# Shaping a nanobody against MSS4

The target is the guanine nucleotide exchange factor MSS4 from Pancrustacea, a member of a family of small proteins that associate with Rab GTPases.

Target sequence: MPDCSENYENEISEGHNVRSIKCKFCNSIILKPSVASFTTVQFQLPLMKQTGGTNHPETEELSLFWMVTDMLMFENVGFSNTVGNNKYLTCADCEAGPIGYYDLSSKKSYVALSRVKHC

The site lies mostly on loops between target residues Asp70 and Glu95, with Met71 and Leu72 in a helix and Lys87 on a strand. The binder is a 124-residue nanobody with the usual loops CDR1, CDR2 and CDR3.

Starting sequence: QVQLVESGGGLVQPGGSLRLSCAASGFTFSRFATAWFRQAPGKEREGVSWLKRGGGSTTYVDSVKDRFTISRHNANNTVYLQMNMLKPEDTAIYYCAAQLGSINIEDPELYFYWGQGTQVTVSS

Here is the predicted structure of the unmutated complex.
């Protein structure tokens, strides 16, 4: 049984998160069970920093995301300044991020599976 | 549906006091960072005071420090701005605003919820 596993196959049921989605560093709950929808989109997300850093860092391409259509569904989320058509998402309690991005056109939020814990 | 409604503005003489209220519906203030912004005629909107979510940390623009106090009152889900020693330069429409996060709290682009504003006029 994985303990906060990054093996995602068991974390998705009927397209939704089975377990809480939490900050890797401070353990704060970002999303409750069943709130998010799994999706595959390609996005160049800046490399993760524990605090402060979303400006012009190196990026990596990620494809596995928890999508959320209403920002009020988050228990905890912070936003960066606008970068192109997006804002980056962070943990509002410890500032770790980016954990994902917010698309200004669609008004959907995307939390990268590899940037959070599933417990 | 989130709503923020400001009240408490009005006409006051220099040196006087006002207390602005921002009542929220559709969410609980304790989960949000809250701010007051103001806009004088012909000028850009500027931040006045900021309250981090959870209510533990407050900050103020220098021109209002020691005169203005932001606070949150949980019993009625209301955020206040106590304004003392008012000056003509404080004349503006005052807006209440909220965001889910507390990072870059001074940046108005991060505030997704805004009230309609309340007029404060300081003159003799």
């Amino acid at each position: 049984m994985p303990d906060c596993s990054e093996n995602y196959e068991n974390e998705i049921s009927e397209g939704h998160n089975v377990r809480s989605i939490k900050c890797k560093f401070c353990n704060s709950i970002i999303l409750k069970p069943s709130v998010a929808s799994f999706t595959t989109v390609q996005f160049q997300l800046p490399l993760m920093k524990q605090t402060g850093g979303t400006n012009h860092p190196e990026t990596e391409e990620l494809s596995l995301f928890w999508m959320v259509t209403d920002m009020l569904m988050f228990e905890n989320v912070g936003f960066s300044n606008t970068v192109g058509n997006n804002k980056y998402l962070t943990c509002a309690d410890c500032e770790a991020g980016p954990i994902g991005y917010y698309d200004l056109s669609s008004k959907k939020s995307y939390v990268a599976l590899s940037r959070v814990k599933h417990c | 549906q989130v709503q923020l409604v400001e009240s408490g503005g009005g006409l006051v003489q220099p040196g006087g006091s006002l207390r602005l209220s921002c009542a929220a519906s559709g969410f609980t203030f304790s989960r949000f960072a809250t701010a007051w912004f103001r806009q004088a005629p012909g000028k850009e909107r500027e931040g006045v005071s900021w309250l981090k979510r959870g209510g533990g940390s407050t900050t103020y623009v220098d021109s209002v420090k020691d005169r203005f106090t932001i606070s949150r009152h949980n019993a009625n889900n209301t955020v206040y701005l106590q304004m003392n020693m008012l000056k003509p330069e404080d004349t503006a429409i005052y807006y209440c605003a909220a965001q889910l996060g507390s990072i870059n709290i001074e940046d108005p682009e991060l505030y997704f919820y805004w009230g309609q504003g309340t007029q404060v006029t300081v003159s003799s």

Numbering runs sequentially along each chain and follows no antibody scheme. Every structure and outcome here is computed, and nothing has been measured. Each design mutates the incumbent, the best nanobody so far.

## CDR3 and the surface around target Phe79

The first design makes L100P, D107S and P108E in CDR3. The starting nanobody has no reliable pose, so the old residues have no assignable contacts. Predicted binding after these mutations is stronger, and the design becomes the incumbent. Pro100 lies against target Met71, Val77 and Phe79, Ser107 hydrogen-bonds to target Asn81, and Glu108 finds no lasting partner. Proline may stiffen the loop while offering a nonpolar face, although the mutations share the credit.

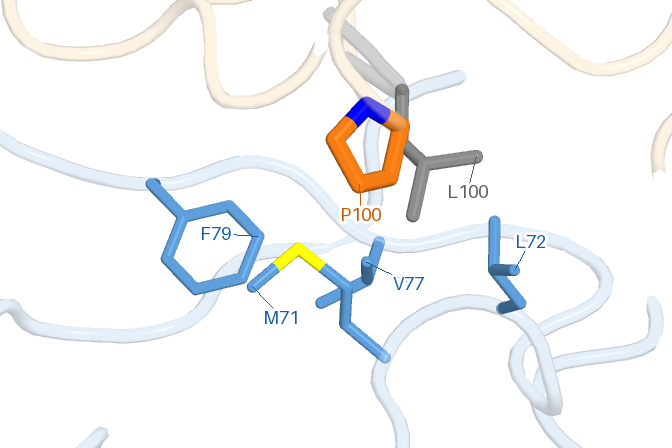
L100P beside target Met71, Leu72, Val77 and Phe79, with the old side chain gray, the new one orange and target residues blue. Throughout, dashed lines are the polar contacts of just the one model drawn; some don't hold up in repeat predictions, and the text doesn't count them.

Next come F32W in CDR1, T58A in CDR2 and I103L in CDR3. Phe32 rests on target Leu72, Ile103 rests on target Glu95, and Thr58 has no steady contact. Modelled binding moves upward relative to the incumbent, and all three are kept. Trp32 stays on Leu72, Leu103 reaches target Thr90 as well as Glu95, and Ala58 remains free. A broader ring and a differently branched chain may fill the surface better.

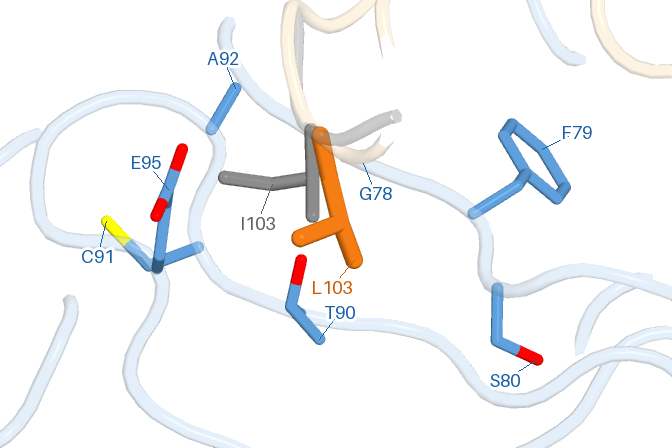
I103L amid target Phe79, Thr90, Ala92, Glu95 and their neighbours.

G26A, S107T and F112T follow. CDR1's Gly26 grazes target Leu72, Ser107 bonds to target Asn81, and CDR3's Phe112 covers target Met71, Phe79 and Lys87. The predicted binding outlook is strongly negative, and the incumbent stays. No dependable pose emerges. Threonine probably cannot cover what an aromatic ring does, but the other mutations may also contribute.

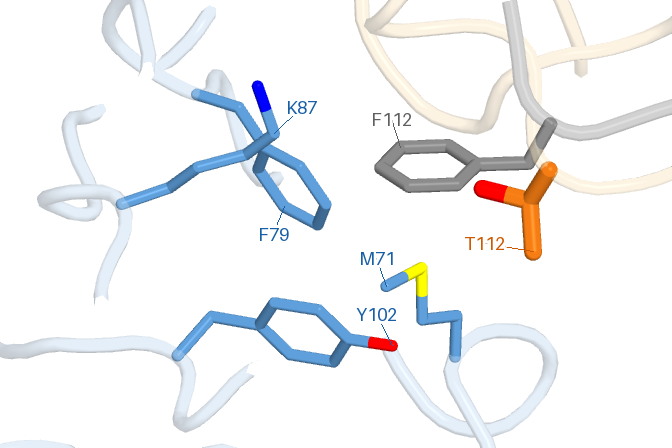
F112T with target Met71, Phe79, Lys87 and Tyr102.

## CDR1 and the region of target Leu72 and Glu75

The next design combines R31E, L103P and Y113S. CDR1's Arg31 forms a salt bridge with target Glu75 and a hydrogen bond to the backbone of target Phe74. Leu103 touches target Thr90 and Glu95, while CDR3's Tyr113 lies on target Met71 and Leu72. The mutations leave a much weaker predicted binder, which is discarded. The model cannot place it with confidence. Plausibly, Glu31 repels Glu75, while proline and serine give up packing surface.

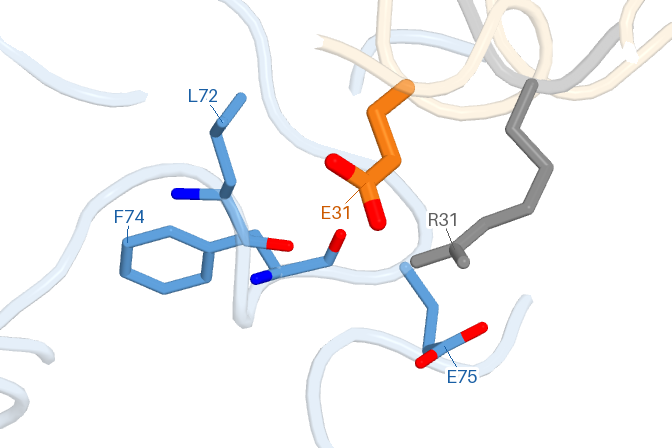
R31E near target Leu72, Phe74 and Glu75.

R31W alone replaces the same arginine, which both packs against target Glu75 and pairs with its charge. Computed binding is far weaker, so Arg31 stays. Again the pose is uncertain. Tryptophan offers ample surface but no charge, so the failures of both glutamate and tryptophan suggest that this spot needs a flexible, positive hydrogen-bond donor.

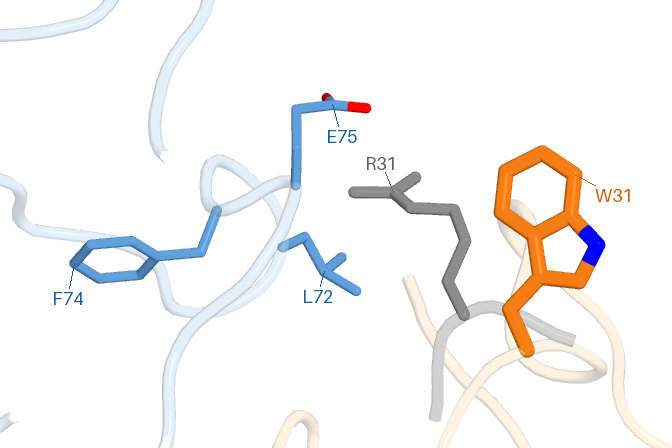
R31W near target Leu72, Phe74 and Glu75.

F27W, R53L and P100T span all three loops. Phe27 brushes target Leu72, Arg53 packs on target Ala92 and forms a salt bridge with target Asp93, and Pro100 meets target Met71, Val77 and Phe79. In the model, binding falls steeply, and the incumbent stands. The variant lacks a credible pose. Leucine cannot pair with Asp93 and threonine may loosen CDR3, though neither effect is isolated.

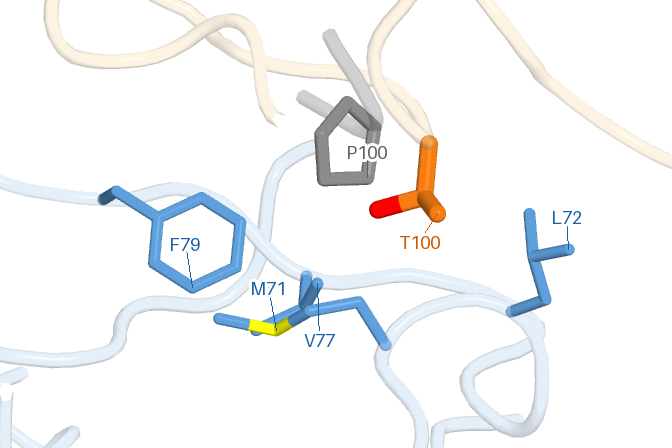
P100T beside target Met71, Leu72, Val77 and Phe79.

## The flanks of CDR1 and CDR3

G26D and L103M alter the glycine that skims target Leu72 and the leucine on target Thr90 and Glu95. The computed outlook is roughly neutral, and the incumbent is retained. Asp26 makes no persistent contact, and Met103 keeps Glu95 but loses Thr90. Position 26 appears peripheral, and position 103 seems to accept another flexible nonpolar chain.

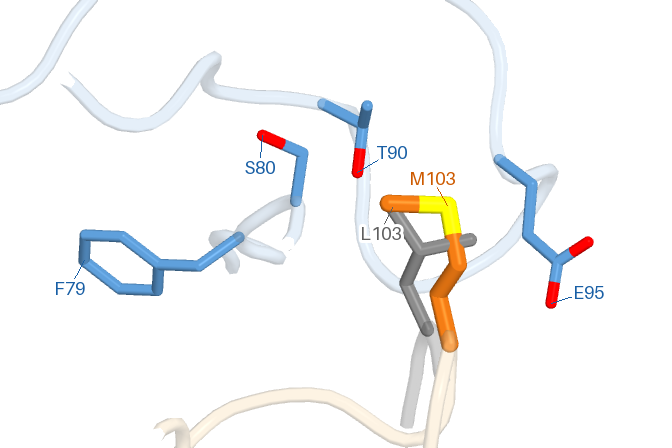
L103M with target Phe79, Ser80, Thr90 and Glu95.

W32S, N104S and Y113V each shorten a side chain. Trp32 sits on target Leu72, Tyr113 sits on target Met71 and Leu72, and CDR3's Asn104 lightly touches target Phe79, Ser80 and Asn81. The result is expected to be a much weaker binder and is dropped. It has no well-defined pose. Removing both aromatic rings probably leaves the target's nonpolar helical patch poorly covered.

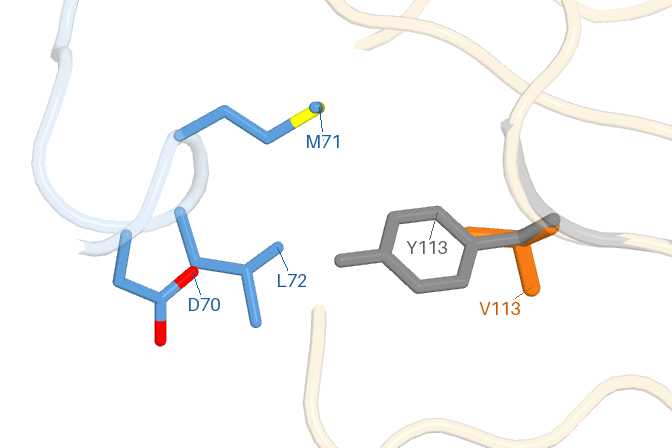
Y113V, laid onto the earlier design's pose, near target Asp70, Met71 and Leu72.

T34M changes a CDR1 residue with no steady target contact. Predicted binding after T34M is stronger, and this design takes over. Met34 makes no steady contact either, so the contacts do not explain the gain. Methionine might support the loops through packing within the nanobody.

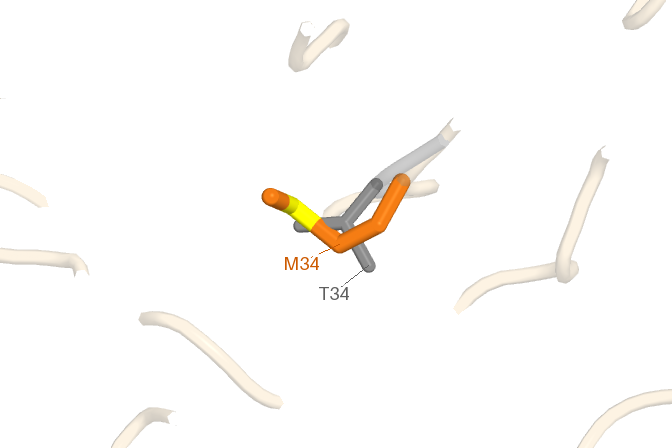
T34M, with no target residue close enough to be drawn.

The following design carries W32F, S107D and L110V. Trp32 contacts target Leu72, Ser107 bonds to target Asn81, and CDR3's Leu110 lies across target Phe79, Ser80 and Lys87. Modelled binding moves sharply downward, and the mutations are set aside. All three new residues merely graze those partners. The nanobody's Glu109 stops packing on Asn81, although its Phe112 picks up target Tyr102. The smaller nonpolar residues and the charged aspartate apparently loosen the fit.

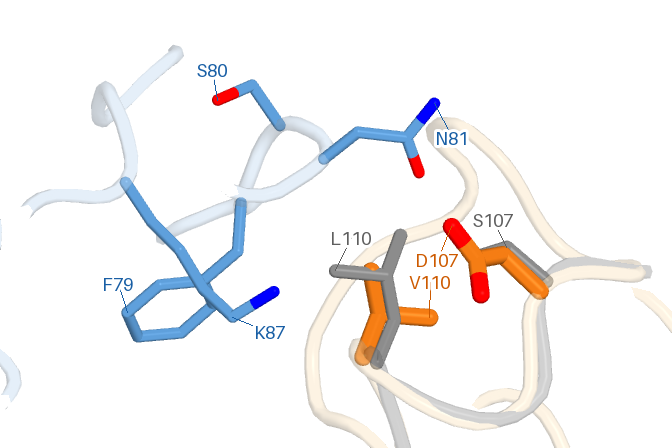
L110V and S107D with target Phe79, Ser80, Asn81 and Lys87.

G26K and G101I add side chains to two glycines. Gly26 skims target Leu72, and CDR3's Gly101 passes close to target Val77, Gly78 and Ala92. The outlook for predicted binding is very poor, and both glycines remain. No trustworthy pose results. Since position 26 seems to tolerate aspartate, crowding or backbone strain from Ile101 is the likelier cause, though lysine is not cleared.

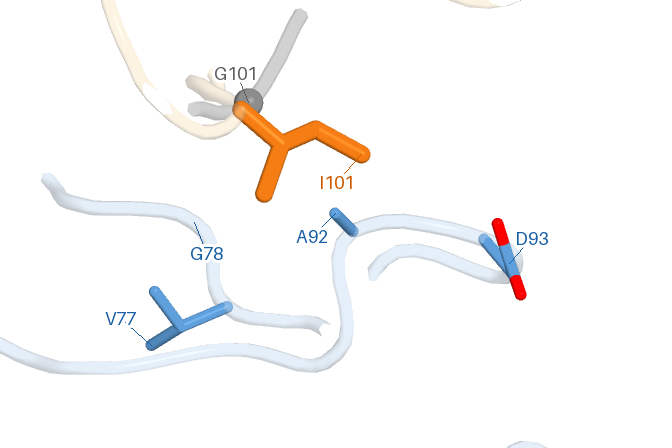
G101I, laid onto the earlier design's pose, near target Val77, Gly78, Ala92 and Asp93.

Q99M and E106R replace CDR3 residues that have no lasting target partner. They yield a stronger predicted binder, the new incumbent. Neither new residue holds a contact, but Arg53 gains a hydrogen bond to target Asn76 while Pro100 leaves target Val77. The benefit seems indirect, perhaps arising from loop shape or from a more positive charge near an acidic site.

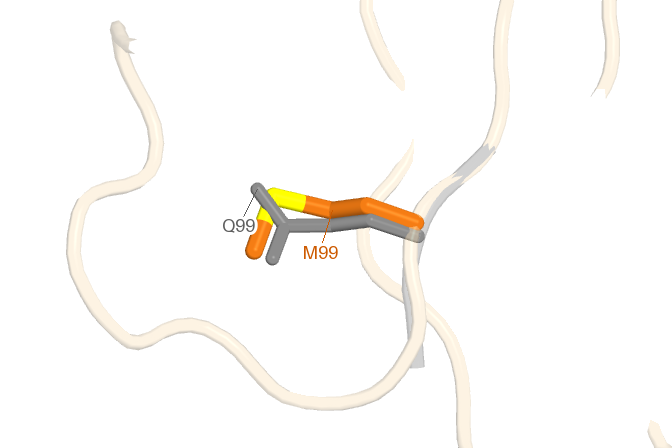
Q99M, with no target residue near enough to be drawn.

## Target Asn81 and the surrounding contacts

S107T adds just a methyl group to the serine that hydrogen-bonds to target Asn81. Computed binding is far weaker, and serine is kept. Thr107 preserves the bond, yet Arg53 loses its hydrogen bond to the backbone of target Ala92, Glu109 no longer packs on Asn81, and Phe112 no longer packs on target Lys87. Together with the aspartate variant, this suggests a tight position where extra bulk shifts the interface. Keeping a residue's own contact does not guarantee keeping the others.

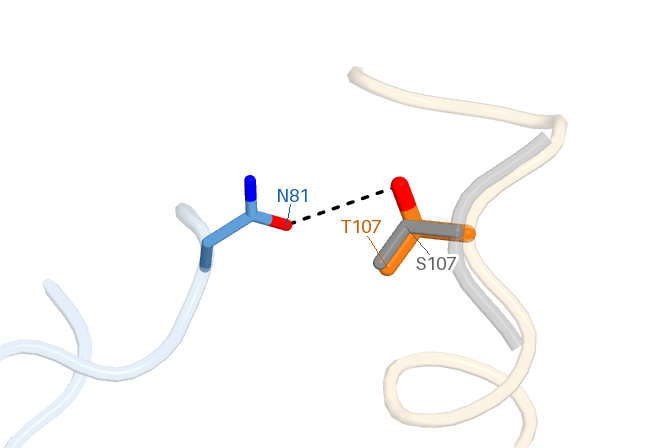
S107T beside target Asn81.

R53H, E109D and F112W each stay within a chemical family. Arg53 engages target Asn76, Ala92 and Asp93, and Phe112 covers target Met71, Phe79 and Lys87. Glu109 packs on target Asn81, hydrogen-bonds to target Thr82 and forms a salt bridge with Lys87. Per the model, binding drops steeply, and the incumbent holds. The pose is unresolved. Histidine and aspartate may be too short for their partners, and tryptophan too large for its space.

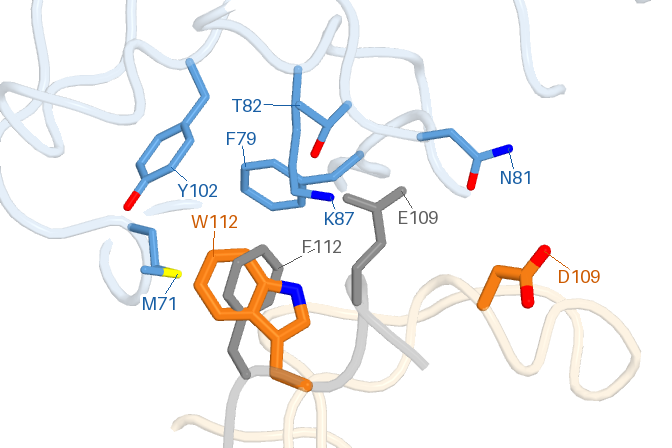
F112W and E109D with target Met71, Phe79, Asn81, Thr82, Lys87 and Tyr102.

W32F and A58P change the tryptophan on target Leu72 and an alanine without steady contacts. The predicted outlook is negative, and neither is adopted. Phe32 touches target Met71 as well as Leu72, Pro100 also gains Met71, and Pro58 stays free. However, Arg53 loses its hydrogen bonds to target Asn76 and Ala92, and Leu103 leaves target Glu95. The smaller ring may reseat the nanobody, or proline may distort CDR2.

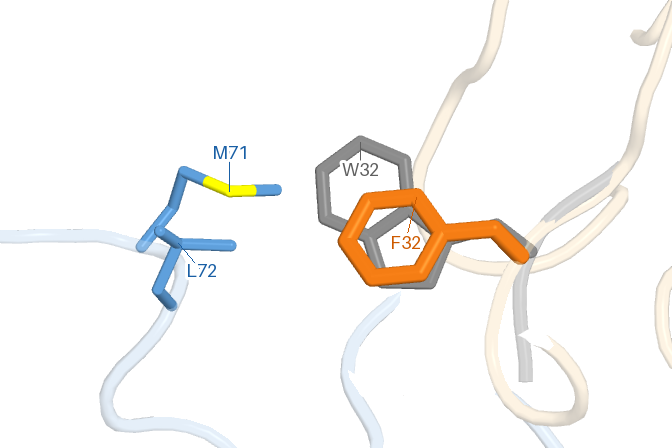
W32F beside target Met71 and Leu72.

## The complete interface

The best design is the incumbent established by Q99M and E106R, which also carries F32W, T34M, T58A, L100P, I103L, D107S and P108E. Its predicted binding is far better than the start's, and its interface is modelled with confidence.

Final sequence: QVQLVESGGGLVQPGGSLRLSCAASGFTFSRWAMAWFRQAPGKEREGVSWLKRGGGSATYVDSVKDRFTISRHNANNTVYLQMNMLKPEDTAIYYCAAMPGSLNIRSEELYFYWGQGTQVTVSS

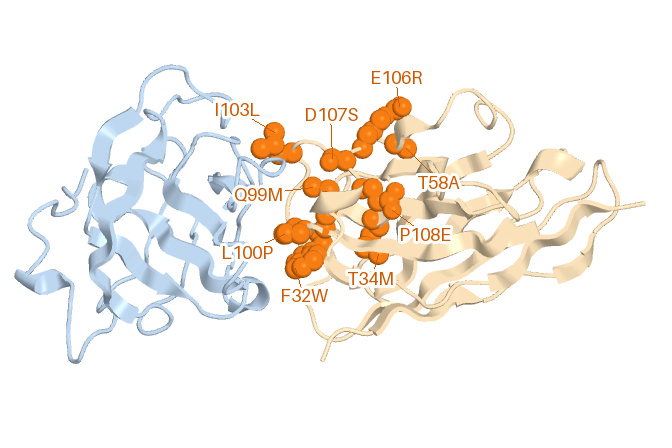
The final complex, with the target pale blue, the nanobody pale orange and side chains that differ from the start as orange spheres.

The predictions favor nonpolar cover at the heart of the site. Nanobody Trp32, Tyr113 and framework Val2 meet target Leu72. Pro100, Leu110 and Phe112 gather on target Phe79, with Phe112 also reaching target Met71. A flexible nonpolar residue at nanobody position 103 suits target Thr90 and Glu95.

Around this core, the predictions favor long, complementary charges: nanobody Arg31 for target Glu75, Arg53 for target Asp93, and Glu109 for target Lys87. A small serine at nanobody position 107 suits target Asn81. Residues without direct contacts can also help, as Met34 does in the model.

The clearest mutations to avoid are R31W and S107T, each sharply unfavorable alone. Evidence from combined mutations also argues against shrinking the nonpolar cover, shortening the charged side chains or adding bulk at nanobody Gly101.